# Substitutions in a nanobody against a tail assembly chaperone

The target is a tail assembly chaperone from Actinoplanes rishiriensis, possibly a single domain of it.

Target sequence: MPSFSLDDIRCAAEAKYGSTDIDLGSRIVKLLNPLRLPKTRRLALVAVQEKLNTEGADQEALLSEALTLVAESSPAAKALMSAVGDDLAVLVEIFARYSEGTQAGEASPSAG

Starting nanobody, numbered sequentially along the chain: EVQLQESGGGLVQAGGSLRLSCAASGRARSSPINGWFRQAPGKEREFVAEIFRFNGRTYYADSVKGRFTISRDNAKNTVYLQMNSLKPEDTAVYYCAARNLFSNGYDYWGQGTQVTVSS

Backbone model:
């Protein structure tokens, strides 16, 4: 009966659920795939998504909150938020690319 | 409860065009990401196209680039797939799907509509 090493399984997960990397010039900020976050942050993201689904939602505040939840660290989140400033269009473009990176997870059911 | 409903499938000659529609209801209406997938008999379901609602950014599988266009009518909560220059290998059941911003996959799926391209 074949077995799989835990290291091989970790490598597969890291490859499939990679981060979205934003290059600020001075540093690279990593936005983590939701499956790479602790459970408390994943639950907080669900709450943000529910609020984004409501009419009249404050998109800038909610996407800024999401950014702090998915960033690799609090200093990374602060660096990115400082670089973005009050520019909602840039924030939306960041999450467009973030969502592109998470699409890979859906292909799994049809690949089996 | 079905929250996504496809329509517009049918039989079309190679080189022809067809437009698929996907009407969203319930919670699927507010999902910011919409996509189309297809599955031919005996094959795995494959990605076709995706659109990000906030800015209209689109993504396509290489096999359909330049021939297919995904679009969205926000007022009607309807997503379209315009399929041009159709080939017999495009024959499949086409599924519309929707996902939330922070999901690792599509949360809502339609029942599918058959597209058959004859030579």
């Amino acid at each position: 009966m074949p077995s799989f090493s835990l290291d091989d399984i970790r490598c597969a997960a890291e490859a499939k659920y990679g981060s979205t990397d934003i290059d600020l010039g001075s540093r690279i900020v990593k936005l983590l795939n939701p499956l790479r976050l602790p459970k408390t942050r994943r639950l907080a993201l669900v709450a943000v998504q529910e609020k984004l689904n409501t009419e009249g939602a404050d998109q800038e505040a909610l996407l800024s909150e999401a950014l702090t939840l998915v960033a690799e660290s609090s200093p990374a989140a602060k660096a990115l938020m400082s670089a973005v400033g009050d520019d909602l269009a840039v924030l939306v473009e960041i999450f467009a690319r973030y969502s592109e990176g998470t699409q890979a997870g859906e292909a799994s059911p049809s690949a089996g | 409860e079905v929250q996504l409903q496809e329509s517009g499938g049918g039989l079309v000659q190679a080189g022809g065009s067809l437009r698929l529609s996907c009407a969203a209801s319930g919670r699927a209406r507010s999902s910011p990401i919409n996509g189309w997938f297809r599955q031919a008999p005996g094959k795995e379901r494959e990605f076709v196209a995706e659109i990000f609602r906030f800015n209209g950014r689109t993504y396509y599988a290489d096999s359909v680039k330049g021939r297919f266009t995904i679009s969205r009518d926000n007022a009607k909560n309807t997503v379209y797939l315009q399929m041009n220059s159709l080939k017999p290998e495009d024959t499949a059941v086409y599924y519309c799907a929707a996902r939330n911003l922070f999901s690792n996959g599509y949360d809502y799926w339609g029942q599918g509509t058959q597209v058959t391209v004859s030579s």

All structures and outcomes here were predicted by computation, without experimental testing.

## Asn55Tyr, Arg99Leu and Gly105Val

This mutant had tyrosine in place of Asn55, leucine in place of Arg99 and valine in place of Gly105. Asn55 had contacted target Val92 and Glu93, Arg99 had hydrogen-bonded to target Thr102 and the Ser99 backbone, and Gly105 had grazed target Thr102 and Glu106.

Predicted binding was greatly reduced, and no reliable complex emerged. Lost hydrogen bonds or added bulk could be responsible.

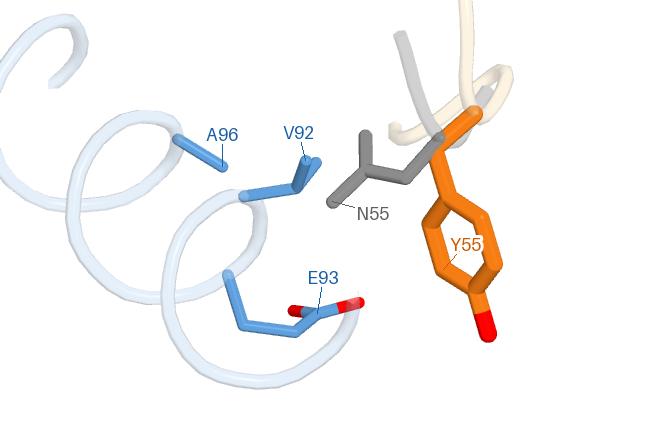
Asn55Tyr laid onto the earlier pose near target Val92, Glu93 and Ala96, with the old side chain gray, the new orange and target residues blue. Dashes in these pictures mark polar contacts in a single prediction; the text counts only contacts that most of the models share.

## Gly56Asp

Aspartate went in place of Gly56, a CDR2 residue without steady target contact. Predicted binding was essentially unchanged. The aspartate found no partner either, and the starting nanobody remained the working design.

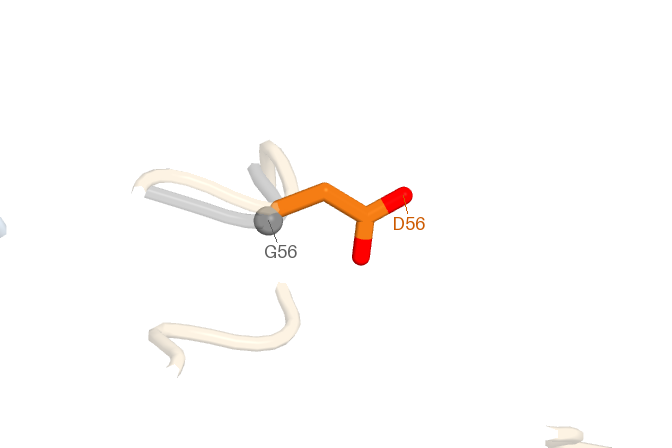
Gly56Asp, with no target residue close enough to draw.

## Arg99His

Histidine was put in place of Arg99 in CDR3, which had lain against target Gln103 besides making its hydrogen bonds. Predicted binding was weaker, and the pose became uncertain. A short, rigid ring probably could not reproduce arginine's reach.

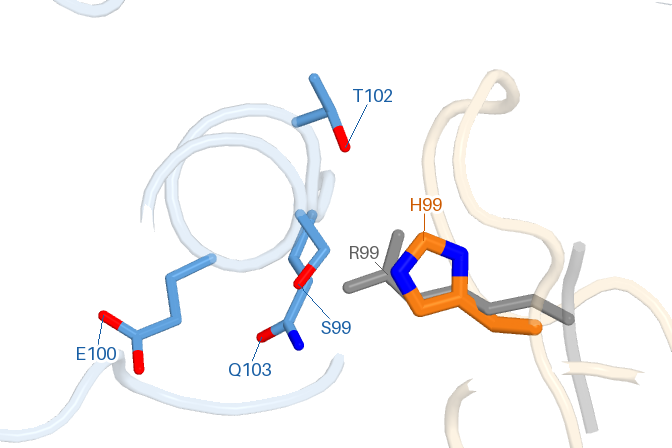
Arg99His with target Ser99, Glu100, Thr102 and Gln103.

## Phe102Asp

Aspartate stood in place of Phe102, whose CDR3 ring had nestled among target Leu45, Val48, Gln49, Ala66, Phe95 and Tyr98. The substitution was expected to reduce affinity sharply, and the mutant could not be placed with confidence. Burying a charge in this largely nonpolar pocket would likely be costly.

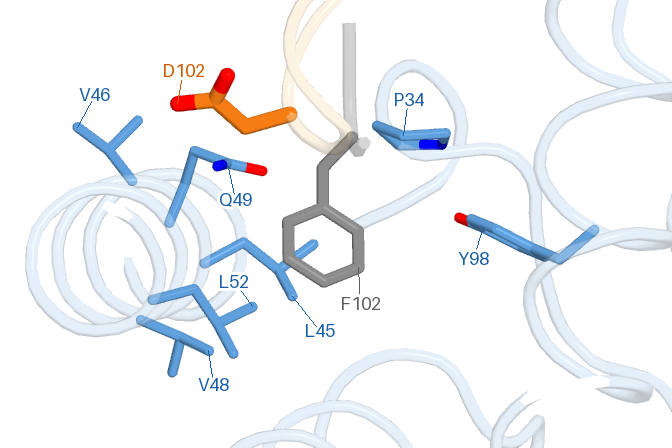
Phe102Asp laid onto the earlier pose near target Leu45, Val48, Gln49 and Tyr98.

## Tyr106Trp

This mutant carried tryptophan in place of Tyr106, which had only brushed target Glu106. Predicted binding stayed about level. The larger ring rested on target Gln103, apparently to little benefit, and was not kept.

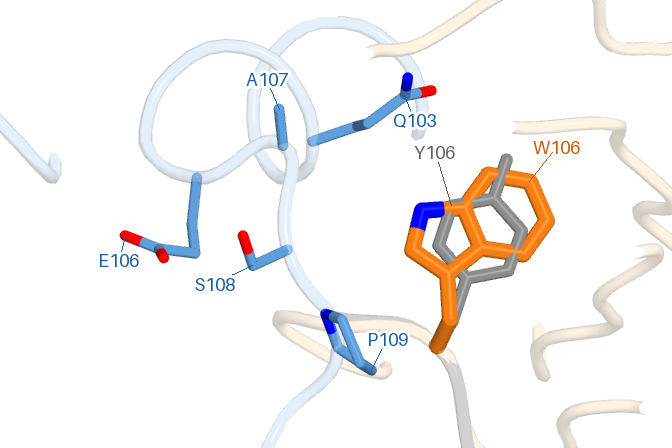
Tyr106Trp near target Gln103 and Glu106.

## Ser30Gly, Asn100Gly and Asn104Phe

Glycines went in place of Ser30 and Asn100, which had touched target Asn53 and Gln49 respectively. Phenylalanine went in place of Asn104, which had hydrogen-bonded to target Asn33 and contacted Tyr17 and Leu35.

Predicted binding hardly moved, and the working design stood. The glycines made only faint contact, while Phe104 retained target Leu35. The lost interactions may have been dispensable.

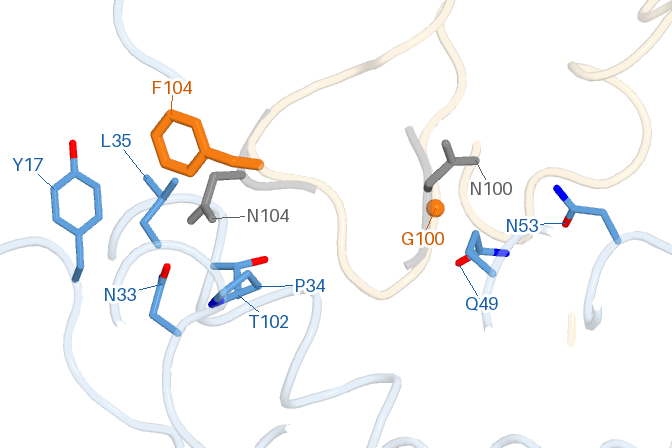
Asn104Phe and Asn100Gly near target Tyr17, Asn33, Leu35 and Gln49.

## Phe52Tyr, Arg99Asn and Ser103Thr

Here tyrosine was in place of Phe52, asparagine in place of Arg99 and threonine in place of Ser103. Phe52 had rested on target Ala96, and both Arg99 and the Ser103 backbone had hydrogen-bonded to target Thr102.

Predicted binding was about the same, so none was adopted. The pose shifted: Tyr52 met target Ser99 and Glu100, Asn99 kept only target Gln103, and CDR1 gained contacts. These may have offset the missing hydrogen bonds, so arginine was not indispensable in every setting.

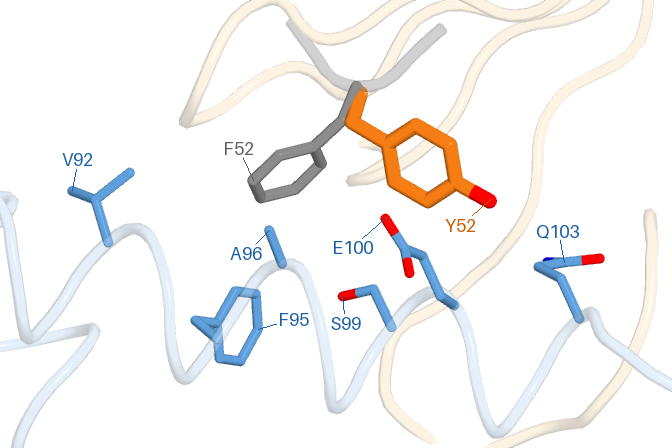
Phe52Tyr near target Ala96, Ser99 and Glu100.

## Ile33Leu

Leucine was introduced in place of Ile33, a CDR1 residue that had scarcely reached target Ser99. Predicted binding improved, and this mutant became the working design. Leu33 settled against that serine, perhaps because leucine branches farther from the backbone. The gain came although binder Arg57 lost its salt bridge to target Glu93.

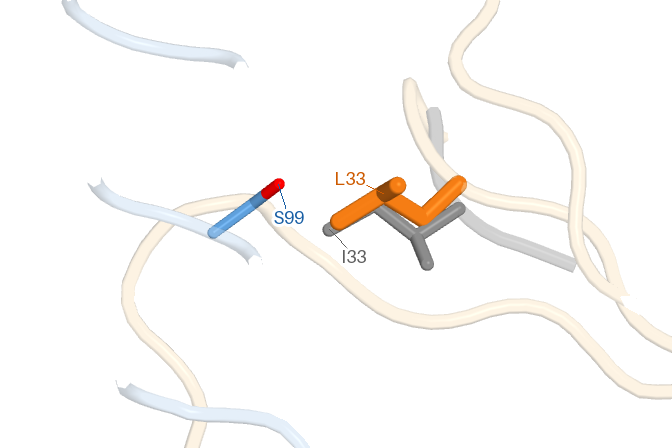
Ile33Leu beside target Ser99.

## Arg27Ser, Phe54Ser and Tyr59Leu

Serines were put in place of Arg27 and Phe54, and leucine in place of Tyr59. Arg27 had formed a salt bridge with target Glu50, Phe54 had covered target Gln59, Leu63 and Val92, and Tyr59 had hydrogen-bonded to target Glu100.

The mutant was inferior by the score. Ser27 had no steady partner, Ser54 barely reached the target, and Leu59 kept its packing without the hydrogen bond. Any of these losses could have mattered.

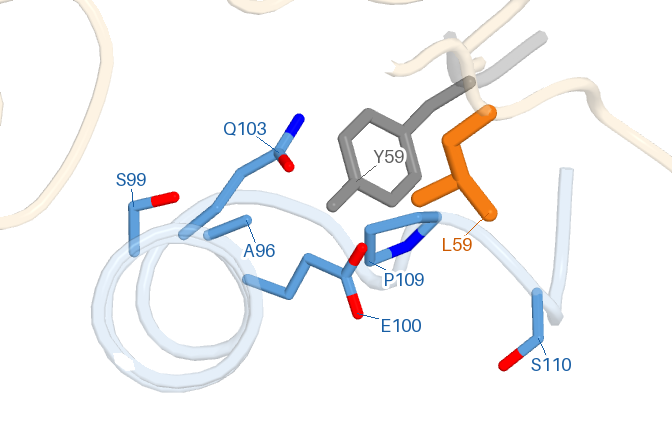
Tyr59Leu near target Glu100 and Pro109.

## Ser103Phe

Phenylalanine went in place of Ser103, by then only loosely touching target Gln49 and Thr102. Predicted binding was reduced. The ring reached target Val46 and Gln49, and the binder's Arg57 salt bridge returned, so the contacts did not explain the decline.

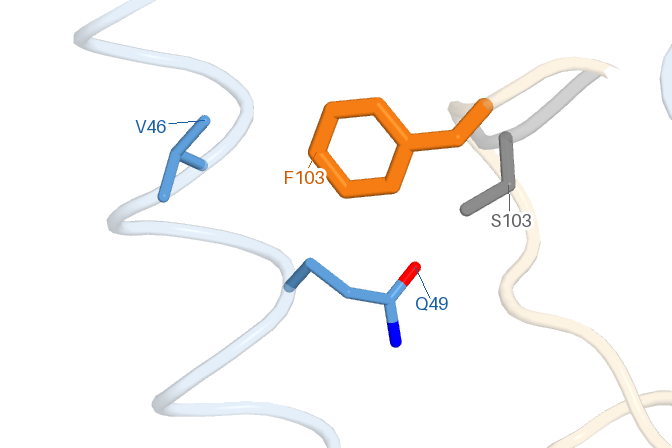
Ser103Phe near target Val46 and Gln49.

## Phe52Ile

This mutant had isoleucine in place of Phe52 in CDR2, which had lain against target Phe95 and Ala96. Predicted binding was much weaker, with no dependable pose. Given the earlier tolerance of tyrosine, this helical surface probably favored a flat aromatic ring over a branched chain.

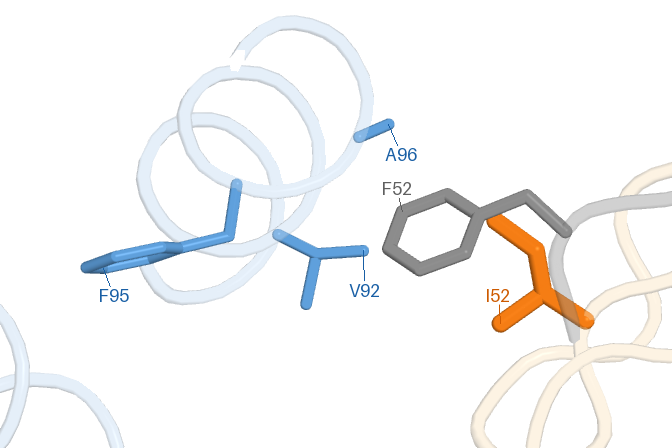
Phe52Ile near target Val92, Phe95 and Ala96.

## Pro32Gln

Glutamine was put in place of Pro32, which had made no lasting target contact from CDR1. The substitution was expected to enhance affinity greatly, and it joined Leu33 in the working design. Gln32 hydrogen-bonded to target Gln49 and Asn53, about a helical turn apart. Its amide, able to both donate and accept hydrogen bonds, likely suited this polar patch, and removing proline may also have freed the loop.

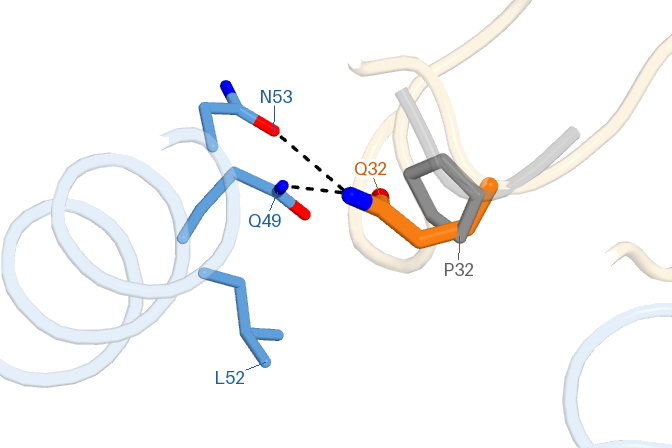
Pro32Gln with target Gln49, Leu52 and Asn53.

## Ser30Gly, Phe54Leu and Asn100Tyr

The mutant combined glycine in place of Ser30, leucine in place of Phe54 and tyrosine in place of Asn100. On the target, Ser30 had touched Asn53, Phe54 had contacted Gln59, Leu63 and Val92, and Asn100 had met Gln49.

Predicted binding was stronger, and all three entered the working design. Leu54 retained target Leu63, Tyr100 lay on target Gln49, and the backbone of binder residues 29 to 31 hydrogen-bonded to target Asn53. A better-seated CDR1 was a plausible cause, but no single substitution could be credited, and Gly30 had earlier appeared in a neutral mutant.

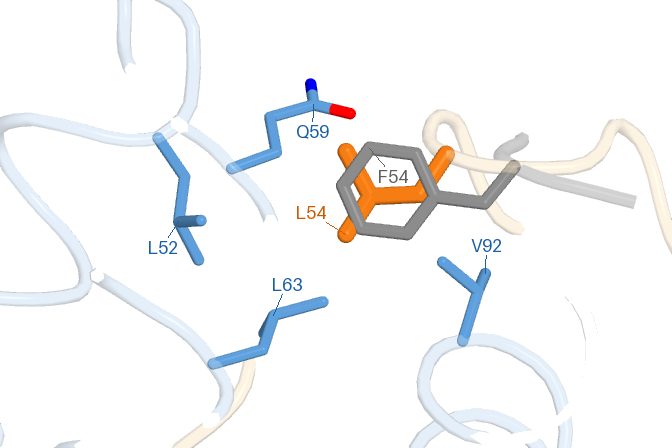
Phe54Leu near target Gln59, Leu63 and Val92.

## Tyr106Phe

Phenylalanine stood in place of Tyr106, which now hydrogen-bonded to target Gln103 and also touched Glu106. Predicted binding was effectively unchanged, and tyrosine stayed. Phe106 lost steady contact, suggesting, as tryptophan had, that this position contributed little.

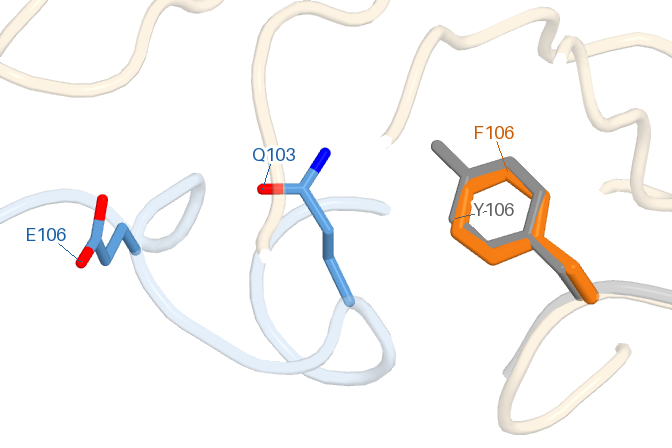
Tyr106Phe near target Gln103 and Glu106.

## Leu54Ile, Thr58Lys and Ser103Ala

Isoleucine went in place of Leu54, lysine in place of Thr58 and alanine in place of Ser103. Leu54 had rested on target Leu63, Thr58 had lacked a steady partner, and Ser103 had skimmed target Gln49 and Thr102.

Predicted binding fell steeply. Ile54 moved to target Val92, Lys58 found no partner, and the Ala103 backbone bonded to target Thr102. Elsewhere, binder Ser31 and Gln32 each lost a hydrogen bond, and Phe52 left target Phe95. Those losses might explain the fall, though the substitution responsible was unclear.

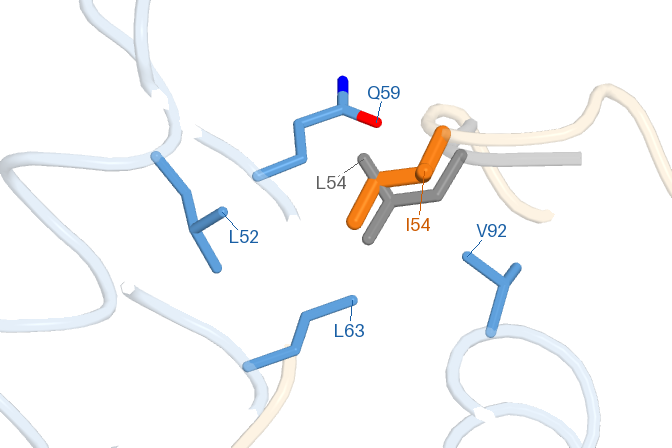
Leu54Ile near target Leu63 and Val92.

## Ser31Thr

Threonine was tried in place of Ser31, whose backbone had hydrogen-bonded to target Asn53. Predicted binding remained similar, and serine was retained. The bond survived, presumably because it did not depend on the side chain.

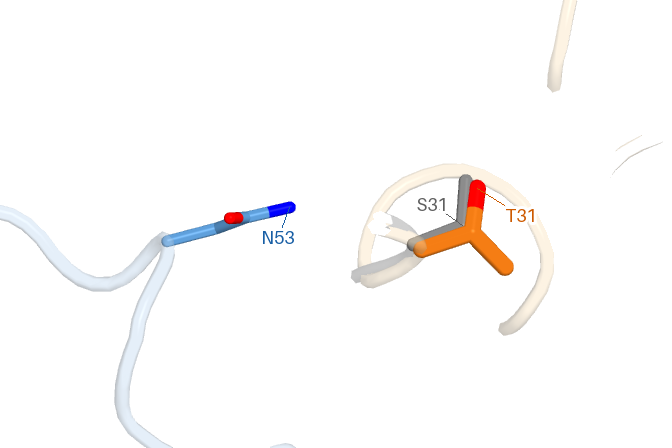
Ser31Thr beside target Asn53.

## Arg53Ala, Leu101Met and Ser103Thr

This mutant had alanine in place of Arg53, methionine in place of Leu101 and threonine in place of Ser103. Arg53 had hydrogen-bonded to target Asn53, Leu101 had contacted target Phe95 and Ser99, and Ser103 had made only glancing contacts.

Predicted binding was reduced, leaving the working design as it was. Met101 touched target Leu52 and Phe95, and the Thr103 backbone bonded to target Thr102. Both Ala53 and binder Arg29 lacked the former bonds to target Asn53, a possible cause that was not isolated.

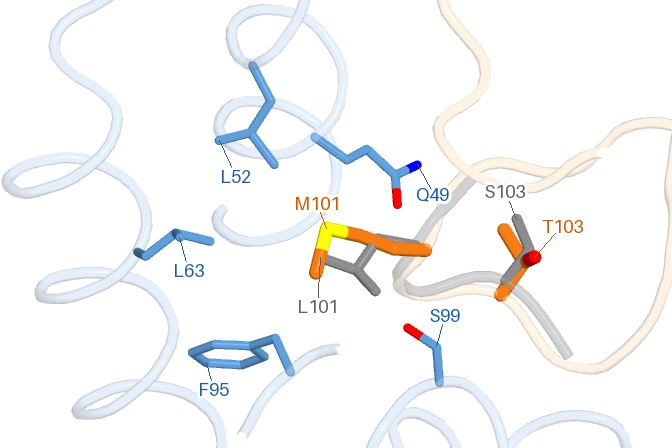
Leu101Met and Ser103Thr near target Gln49, Leu52, Phe95 and Ser99.

## The resulting design

The best design overall carried Ser30Gly, Pro32Gln, Ile33Leu, Phe54Leu and Asn100Tyr. Its predicted binding was far stronger than the starting nanobody's, with a confidently modelled interface.

Final sequence: EVQLQESGGGLVQAGGSLRLSCAASGRARGSQLNGWFRQAPGKEREFVAEIFRLNGRTYYADSVKGRFTISRDNAKNTVYLQMNSLKPEDTAVYYCAARYLFSNGYDYWGQGTQVTVSS

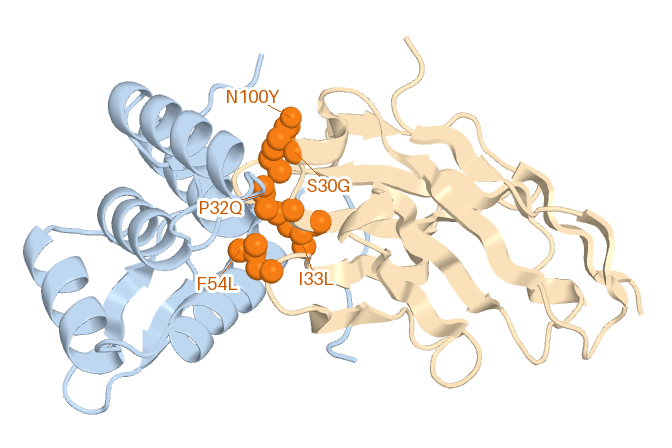
The final complex, with the target pale blue, the binder pale orange and side chains differing from the start as orange spheres.

## What the target wants from a binder

The predictions favored a nonpolar center with hydrogen bonds around it. At the center were aromatic rings: binder Phe102 in the pocket lined by target Leu45, Ala66, Val70, Phe95 and Tyr98, and binder Phe52 against target Phe95 and Ala96. Leucine was favored at binder position 33, against target Ser99.

Around these, the predictions favored glutamine at binder position 32, facing target Gln49 and Asn53, and the long polar Arg99, reaching target Ser99 and Thr102. The CDR1 backbone bonds, Arg53 and Leu54 also belonged to the best arrangement, although their separate contributions were unresolved. Binder positions 31, 56 and 106 tolerated the substitutions tried.

The predictions argued against aspartate at binder position 102, isoleucine at 52, histidine at 99 and phenylalanine at 103, where added contact came with weaker predicted binding.